Interviewer: The target is a ClbS/DfsB family four-helix bundle protein from the Terrabacteria group: MSSVKDTFDSLRMEFNLWQGLLVNCKDKPDNCSQDDNWTLKDVLAHLTSWQEVTLARLVAARLKEEPEYPAWFPGVDPETDEETNKVNAAIYKIYKDQSLSNVKNEWEQRFSEILLVCSLISEDEFSEPGKYQWLNGYPLVAVIEGTLGHHREHRDLITGKKNPSQ

The starting nanobody, numbered sequentially, is: EVQLVESGGGLVQPGGSLRLSCVGSGRLTYAYTLGWYRQAPGQEPEFLARIATSGSTDYADSVKGRFTISRDLAKSTVYLQMDYLKPEDTAVYYCNAVRIEPLREAWGQGTQVTVSS

Modelled complex:
Amino acid sequence: MSSVKDTFDSLRMEFNLWQGLLVNCKDKPDNCSQDDNWTLKDVLAHLTSWQEVTLARLVAARLKEEPEYPAWFPGVDPETDEETNKVNAAIYKIYKDQSLSNVKNEWEQRFSEILLVCSLISEDEFSEPGKYQWLNGYPLVAVIEGTLGHHREHRDLITGKKNPSQ
Amino acid sequence: EVQLVESGGGLVQPGGSLRLSCVGSGRLTYAYTLGWYRQAPGQEPEFLARIATSGSTDYADSVKGRFTISRDLAKSTVYLQMDYLKPEDTAVYYCNAVRIEPLREAWGQGTQVTVSS
Repeated sequence: MSSVKDTFDSLRMEFNLWQGLLVNCKDKPDNCSQDDNWTLKDVLAHLTSWQEVTLARLVAARLKEEPEYPAWFPGVDPETDEETNKVNAAIYKIYKDQSLSNVKNEWEQRFSEILLVCSLISEDEFSEPGKYQWLNGYPLVAVIEGTLGHHREHRDLITGKKNPSQ
Repeated sequence: EVQLVESGGGLVQPGGSLRLSCVGSGRLTYAYTLGWYRQAPGQEPEFLARIATSGSTDYADSVKGRFTISRDLAKSTVYLQMDYLKPEDTAVYYCNAVRIEPLREAWGQGTQVTVSS
């Protein structure tokens, strides 16, 4: 029970940290590239595409139905680096001609939608294991832990804060 | 892809202690929920302990107060400190790493813990 509340508190904090990062990058977005291969826009497009999957899972839980995944999603999570690279390439193709501003706005809207949908689901439903076959029986809170960890992973890469000591 | 390798198992007397280590190839980041399970012969795997991406920990009632999970992400390692060991703790112990975006799951090969006088 406290784990669900802690996870939500962590997610809200991560959202705030990302918003601060984006403000700090406003004047020189090229300085906020993740690495030689991933611009800030590429990272945001990647994250907001996965927000679609998170929303599909949360909505499916509310409606007691199967998730309706976005077209770029292959129906199951990629299990290998090669499969992941193909998914990443498909996402890149979708967003390559969009502005950073448009991708950022989409990311913010979906983060807000995730928080809203979470507020409509009880803590007991978030905690119950074995209820969602399409999530390999993991409890629904694992979906939130996933987007939290995924956002933190990319933010750490952009800021250079890898494996903070202790 | 991450691969997990456990170590630190062995033979210990009842009341003794062991510390298991699990090292991930590549980097275990905050994106992973890390856990420990055990399996005795002919039994289903038993959940023991988990440390979530948020840092929150969770324990099975059978080991609460005796076992402690911790992680050192700089070393890509998760630990299980096991105190006050009992013969019924005898099992193969597995570490596990799970992330959701994408959903990936890795298991170690297991390390034998035997509690016997």

Designer: All structures and binding effects here are predictions from modelled interfaces, not measurements.

Interviewer: What does R99F+P102L do in the nanobody's CDR3?

Designer: It ranks far lower than the start. Arg99 originally forms a salt bridge with target Glu153, and Pro102 rests against target Trp50, Asp77 and Pro78. The variant has no reliable placement; losing the charge or proline's rigidity could be responsible.

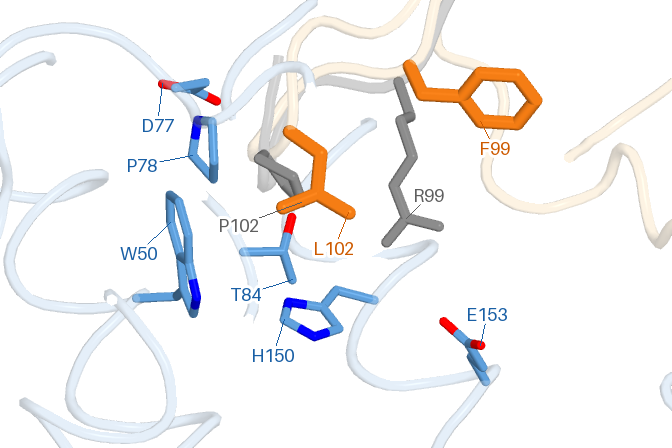
R99F+P102L near target Trp50, Asp77 and Glu153, with old side chains gray, new ones orange and target residues blue. The close-ups each come from a single predicted structure, whose polar contacts are dashed; a bond that most other predictions lack is treated as absent in the text.

Interviewer: And I100E+R104L, in the same loop?

Designer: It is predicted to be strongly deleterious, leaving the binding mode uncertain. Glutamate puts a charge where Ile100 meets target Ala142 and Gly146. Leucine cannot reproduce Arg104's salt bridge to target Asp81 or hydrogen bonds to Thr80 and Thr84. Either could be costly.

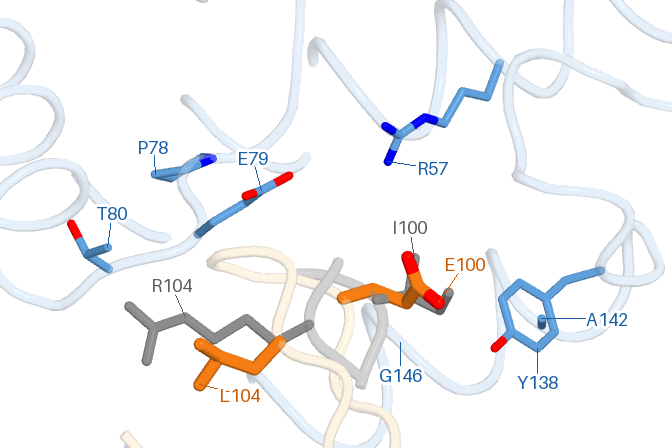
I100E+R104L overlaid on the earlier pose, near target Thr80, Ala142 and Gly146.

Interviewer: How does Y30I+E105D fare?

Designer: It ranks higher and becomes the baseline. In CDR1, Ile30 keeps tyrosine's contact with target Arg152 and trades Pro164 for Glu153. In CDR3, the shorter Asp105 still hydrogen-bonds to target Tyr138. Isoleucine may fit the helix better, but neither mutation is isolated, and binder Arg104 loses its salt bridge.

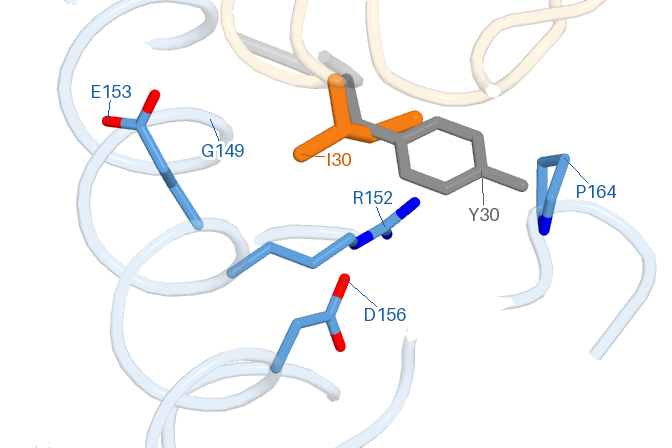
Y30I beside target Arg152, Glu153 and Pro164.

Interviewer: What about I100F+P102S?

Designer: That is predicted to weaken binding greatly, and no dependable pose emerges. Phenylalanine adds bulk where Ile100 meets the target helix, while serine probably loosens CDR3. This round cannot separate the two.

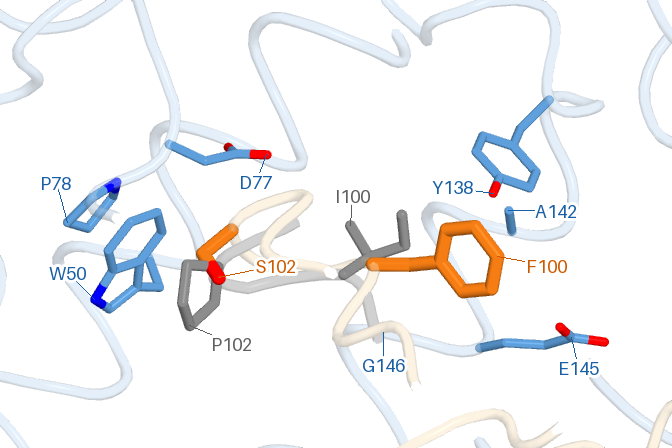
I100F+P102S near target Trp50, Pro78 and Ala142.

Interviewer: And I100V+L103S?

Designer: It is predicted to be neutral, so the baseline stays. Val100 keeps target Gly146 but loses Ala142. Ser103 still touches target Asp77, without leucine's reach to Asn136 and Tyr138. New hydrogen bonds elsewhere, including binder Glu101 to target Thr147, may compensate.

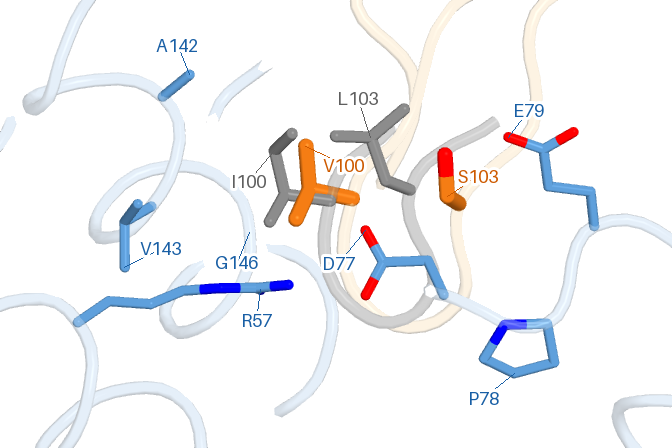
I100V+L103S near target Asp77, Ala142 and Gly146.

Interviewer: What happens with T53V+V98F?

Designer: The pair is predicted to strengthen binding and is carried forward. In CDR2, Thr53 touches target Leu148 and Gly149; Val53 touches Glu145 and Leu148, and its backbone hydrogen-bonds to Arg152. In CDR3, Phe98 meets target Tyr138, as valine does. Better nonpolar packing at either site could explain the gain.

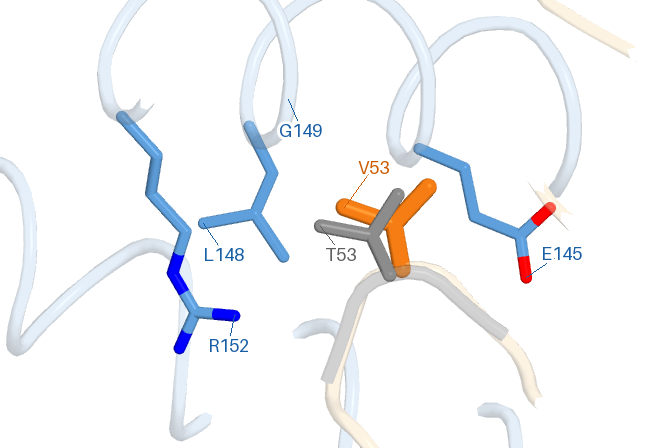
T53V beside target Glu145, Leu148 and Arg152.

Interviewer: How about I30Y+P102S?

Designer: It ranks far below the baseline, with no trustworthy pose. Beforehand, Ile30 contacts target Arg152 and Glu153, and Pro102 contacts target Thr84. Since the starting design accommodates Tyr30, I suspect the missing proline.

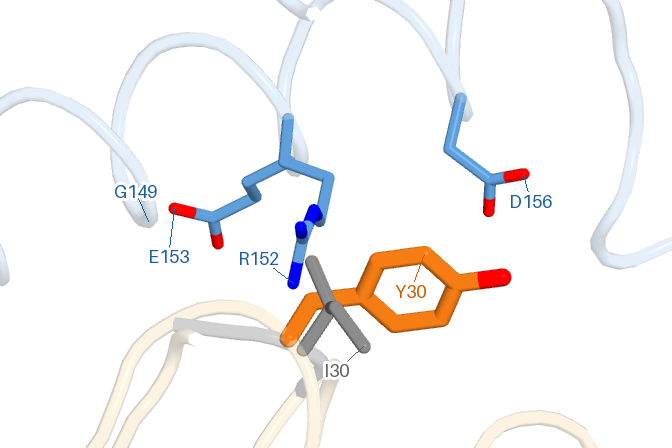
I30Y near target Arg152, Glu153 and Asp156.

Interviewer: What does S56K+E101N give?

Designer: The ranking is about the same, and neither is kept. In CDR2, Lys56 replaces serine's hydrogen bond to target Asp6 with a salt bridge. Asn101 retains contacts with target Trp50, Thr54 and His150, but loses Gly146 and the His150 hydrogen bond. The effects may cancel, or both may be small.

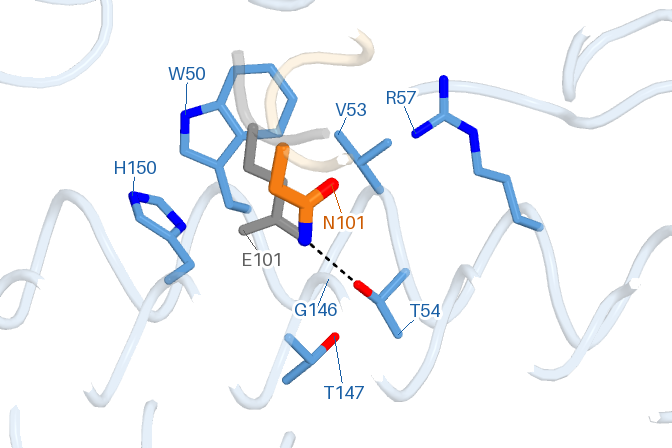
E101N among target Trp50, Thr54 and His150.

Interviewer: And R99D+P102T?

Designer: Predicted binding is much weaker, and the variant cannot be placed with confidence. Aspartate may repel target Glu153, which Arg99 attracts. Threonine replaces the proline beside target Thr84, again removing a backbone constraint.

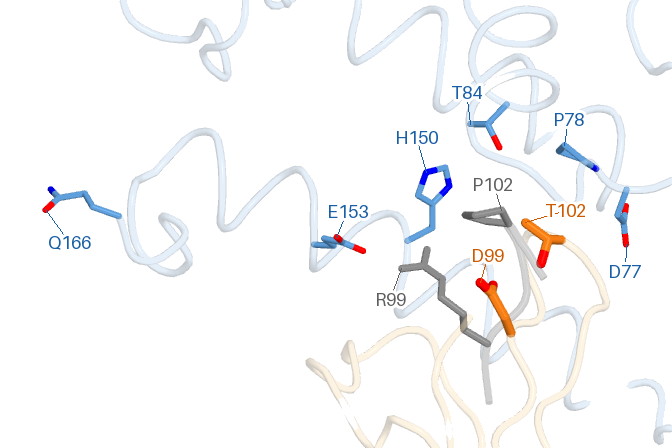
R99D+P102T near target Thr84 and Glu153.

Interviewer: Where does F98E+E101P land?

Designer: It ranks far lower, without a credible pose. A charge replaces the ring against target Tyr138, and proline cannot supply Glu101's hydrogen bonds to target Thr54 and His150. Both are plausible causes.

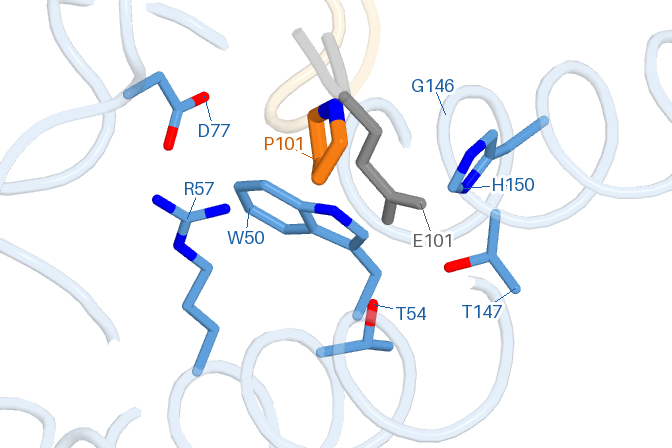
E101P near target Trp50, Thr54 and His150.

Interviewer: What comes of R27K+L103A?

Designer: It is predicted to be neutral and is not kept. Neither arginine nor lysine at CDR1 position 27 holds a steady target contact. Ala103 loses leucine's packing against target Glu79 and Tyr138 but retains Asp77 and a backbone hydrogen bond with Pro78, suggesting that bulk here is dispensable.

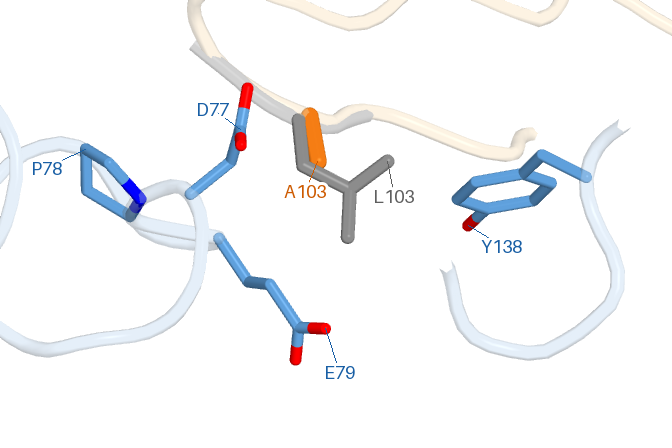
L103A beside target Asp77, Pro78, Glu79 and Tyr138.

Interviewer: What about F98Y+E101P?

Designer: This ranks lower than the baseline. Tyr98 keeps target Tyr138 and adds Ala142, while Pro101 touches target Trp50 and Gly146 but lacks glutamate's hydrogen bonds, a likely cost. Only position 98 differs from F98E+E101P, so the milder drop favors tyrosine over glutamate there.

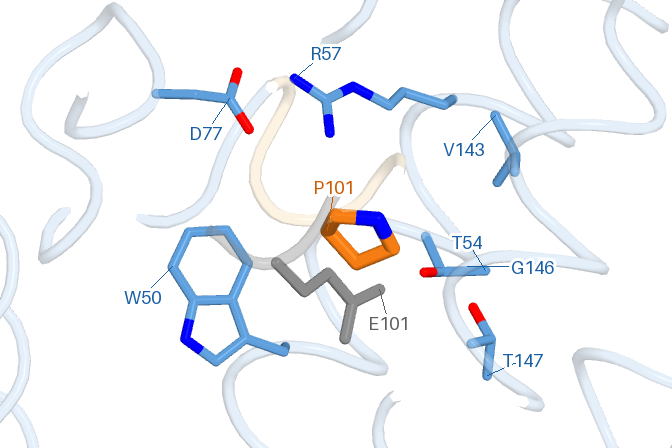
E101P near target Trp50, Thr54 and Gly146.

Interviewer: And S54D+I100F?

Designer: It is predicted to be beneficial and becomes the baseline. Ser54 in CDR2 only grazes the target, whereas Asp54 hydrogen-bonds to target Ser2. Where Ile100 touches only target Ala142, Phe100 also reaches Arg57, Leu135, Tyr138 and Val143. Filling that largely nonpolar pocket plausibly helps, though the mutations arrive together. The result also casts suspicion on serine in the earlier I100F+P102S.

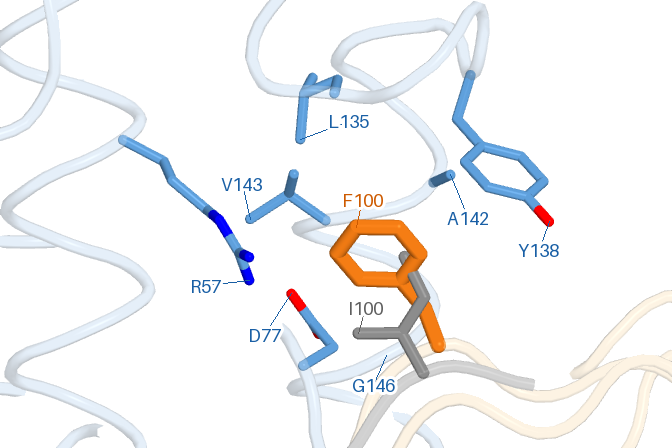
I100F among target Arg57, Leu135, Tyr138, Ala142 and Val143.

Interviewer: How does I30F+D54Y compare?

Designer: It ranks lower. Phe30 keeps target Arg152 but exchanges Glu153 for Asn163 and Pro164. Tyr54 gives up target Ser2 for broader packing and hydrogen bonds to Glu14 and Arg155. These contacts do not readily explain the decline.

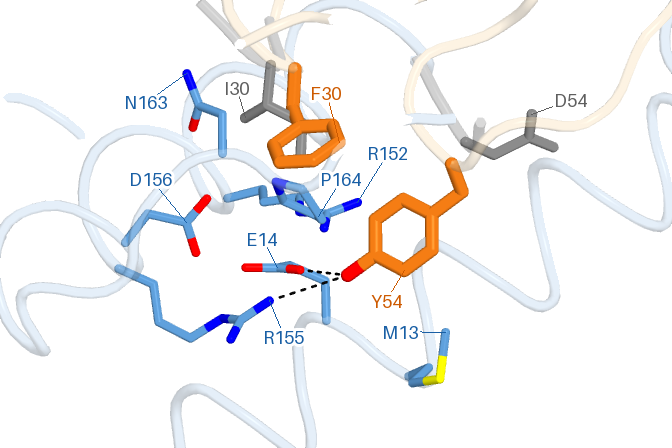
I30F+D54Y near target Glu14, Arg152, Arg155 and Pro164.

Interviewer: And D54N+S56K?

Designer: The ranking hardly moves, so the baseline stands. Asn54 preserves the hydrogen bond to target Ser2, suggesting the charge is unnecessary. Lys56 replaces a glancing contact with a salt bridge to target Asp6, again without evident benefit.

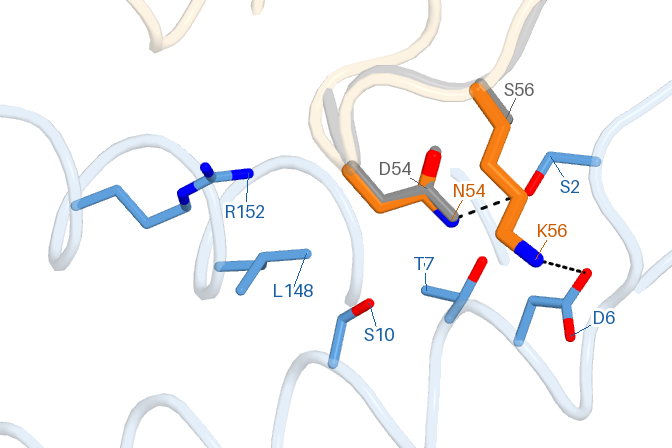
D54N+S56K near target Ser2 and Asp6.

Interviewer: What does R99N+L103W do?

Designer: It is predicted to weaken binding sharply. Asn99 loses the salt bridge to target Glu153 and merely brushes Gly146, and binder Thr29 also loses its hydrogen bond to Glu153. Trp103 has the same target partners as leucine, so losing arginine seems the likelier cause.

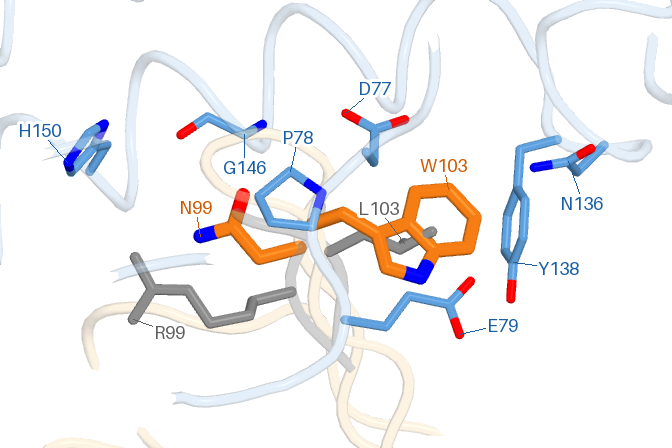
R99N+L103W near target Asp77, Tyr138 and Gly146.

Interviewer: How about V53Y+R99Y?

Designer: It is predicted to be deleterious. Tyr53 contacts target Val141 and Glu145 instead of Leu148 and Arg152, while Tyr99 finds no lasting partner to replace target Glu153. Either change could contribute.

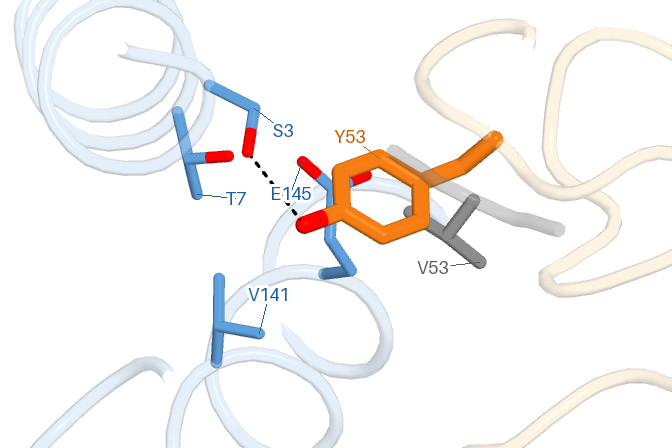
V53Y near target Val141 and Glu145, with the old binder overlaid on the new pose.

Interviewer: Which design ranks highest overall?

Designer: The one carrying Y30I+T53V+S54D+V98F+I100F+E105D, which ranks far above the start and has a confidently predicted interface: EVQLVESGGGLVQPGGSLRLSCVGSGRLTIAYTLGWYRQAPGQEPEFLARIAVDGSTDYADSVKGRFTISRDLAKSTVYLQMDYLKPEDTAVYYCNAFRFEPLRDAWGQGTQVTVSS

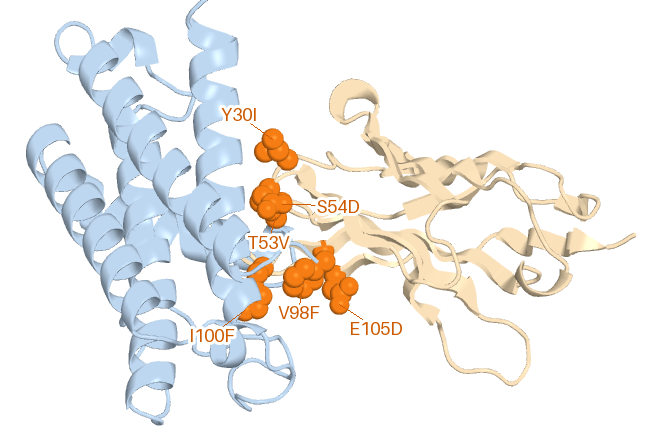
The final complex, target pale blue and binder pale orange, with side chains that differ from the start as orange spheres.

Interviewer: What does this target want from a binder?

Designer: The predictions favor an interface built around CDR3, although paired mutations make each assignment an inference. They favor Arg99 against target Glu153, aromatic rings at 98 and 100 around target Tyr138, and a hydrogen-bonding side chain at 101 facing target Thr54. Arg104 engages the target around Thr80 and Asp81, and Asp105 bonds to target Tyr138. Compact nonpolar residues at 30 and 53 suit the target helix bearing Leu148 and Arg152, and a small polar residue at 54 reaches target Ser2.

Binder positions 27, 56 and 103 appear tolerant. The predictions argue against replacing Arg99, and against acids at 98 or 100, proline at 101, and large rings at 30, 53 or 54. They also favor keeping Pro102, probably for loop shape, since every variant lacking it ranks far lower.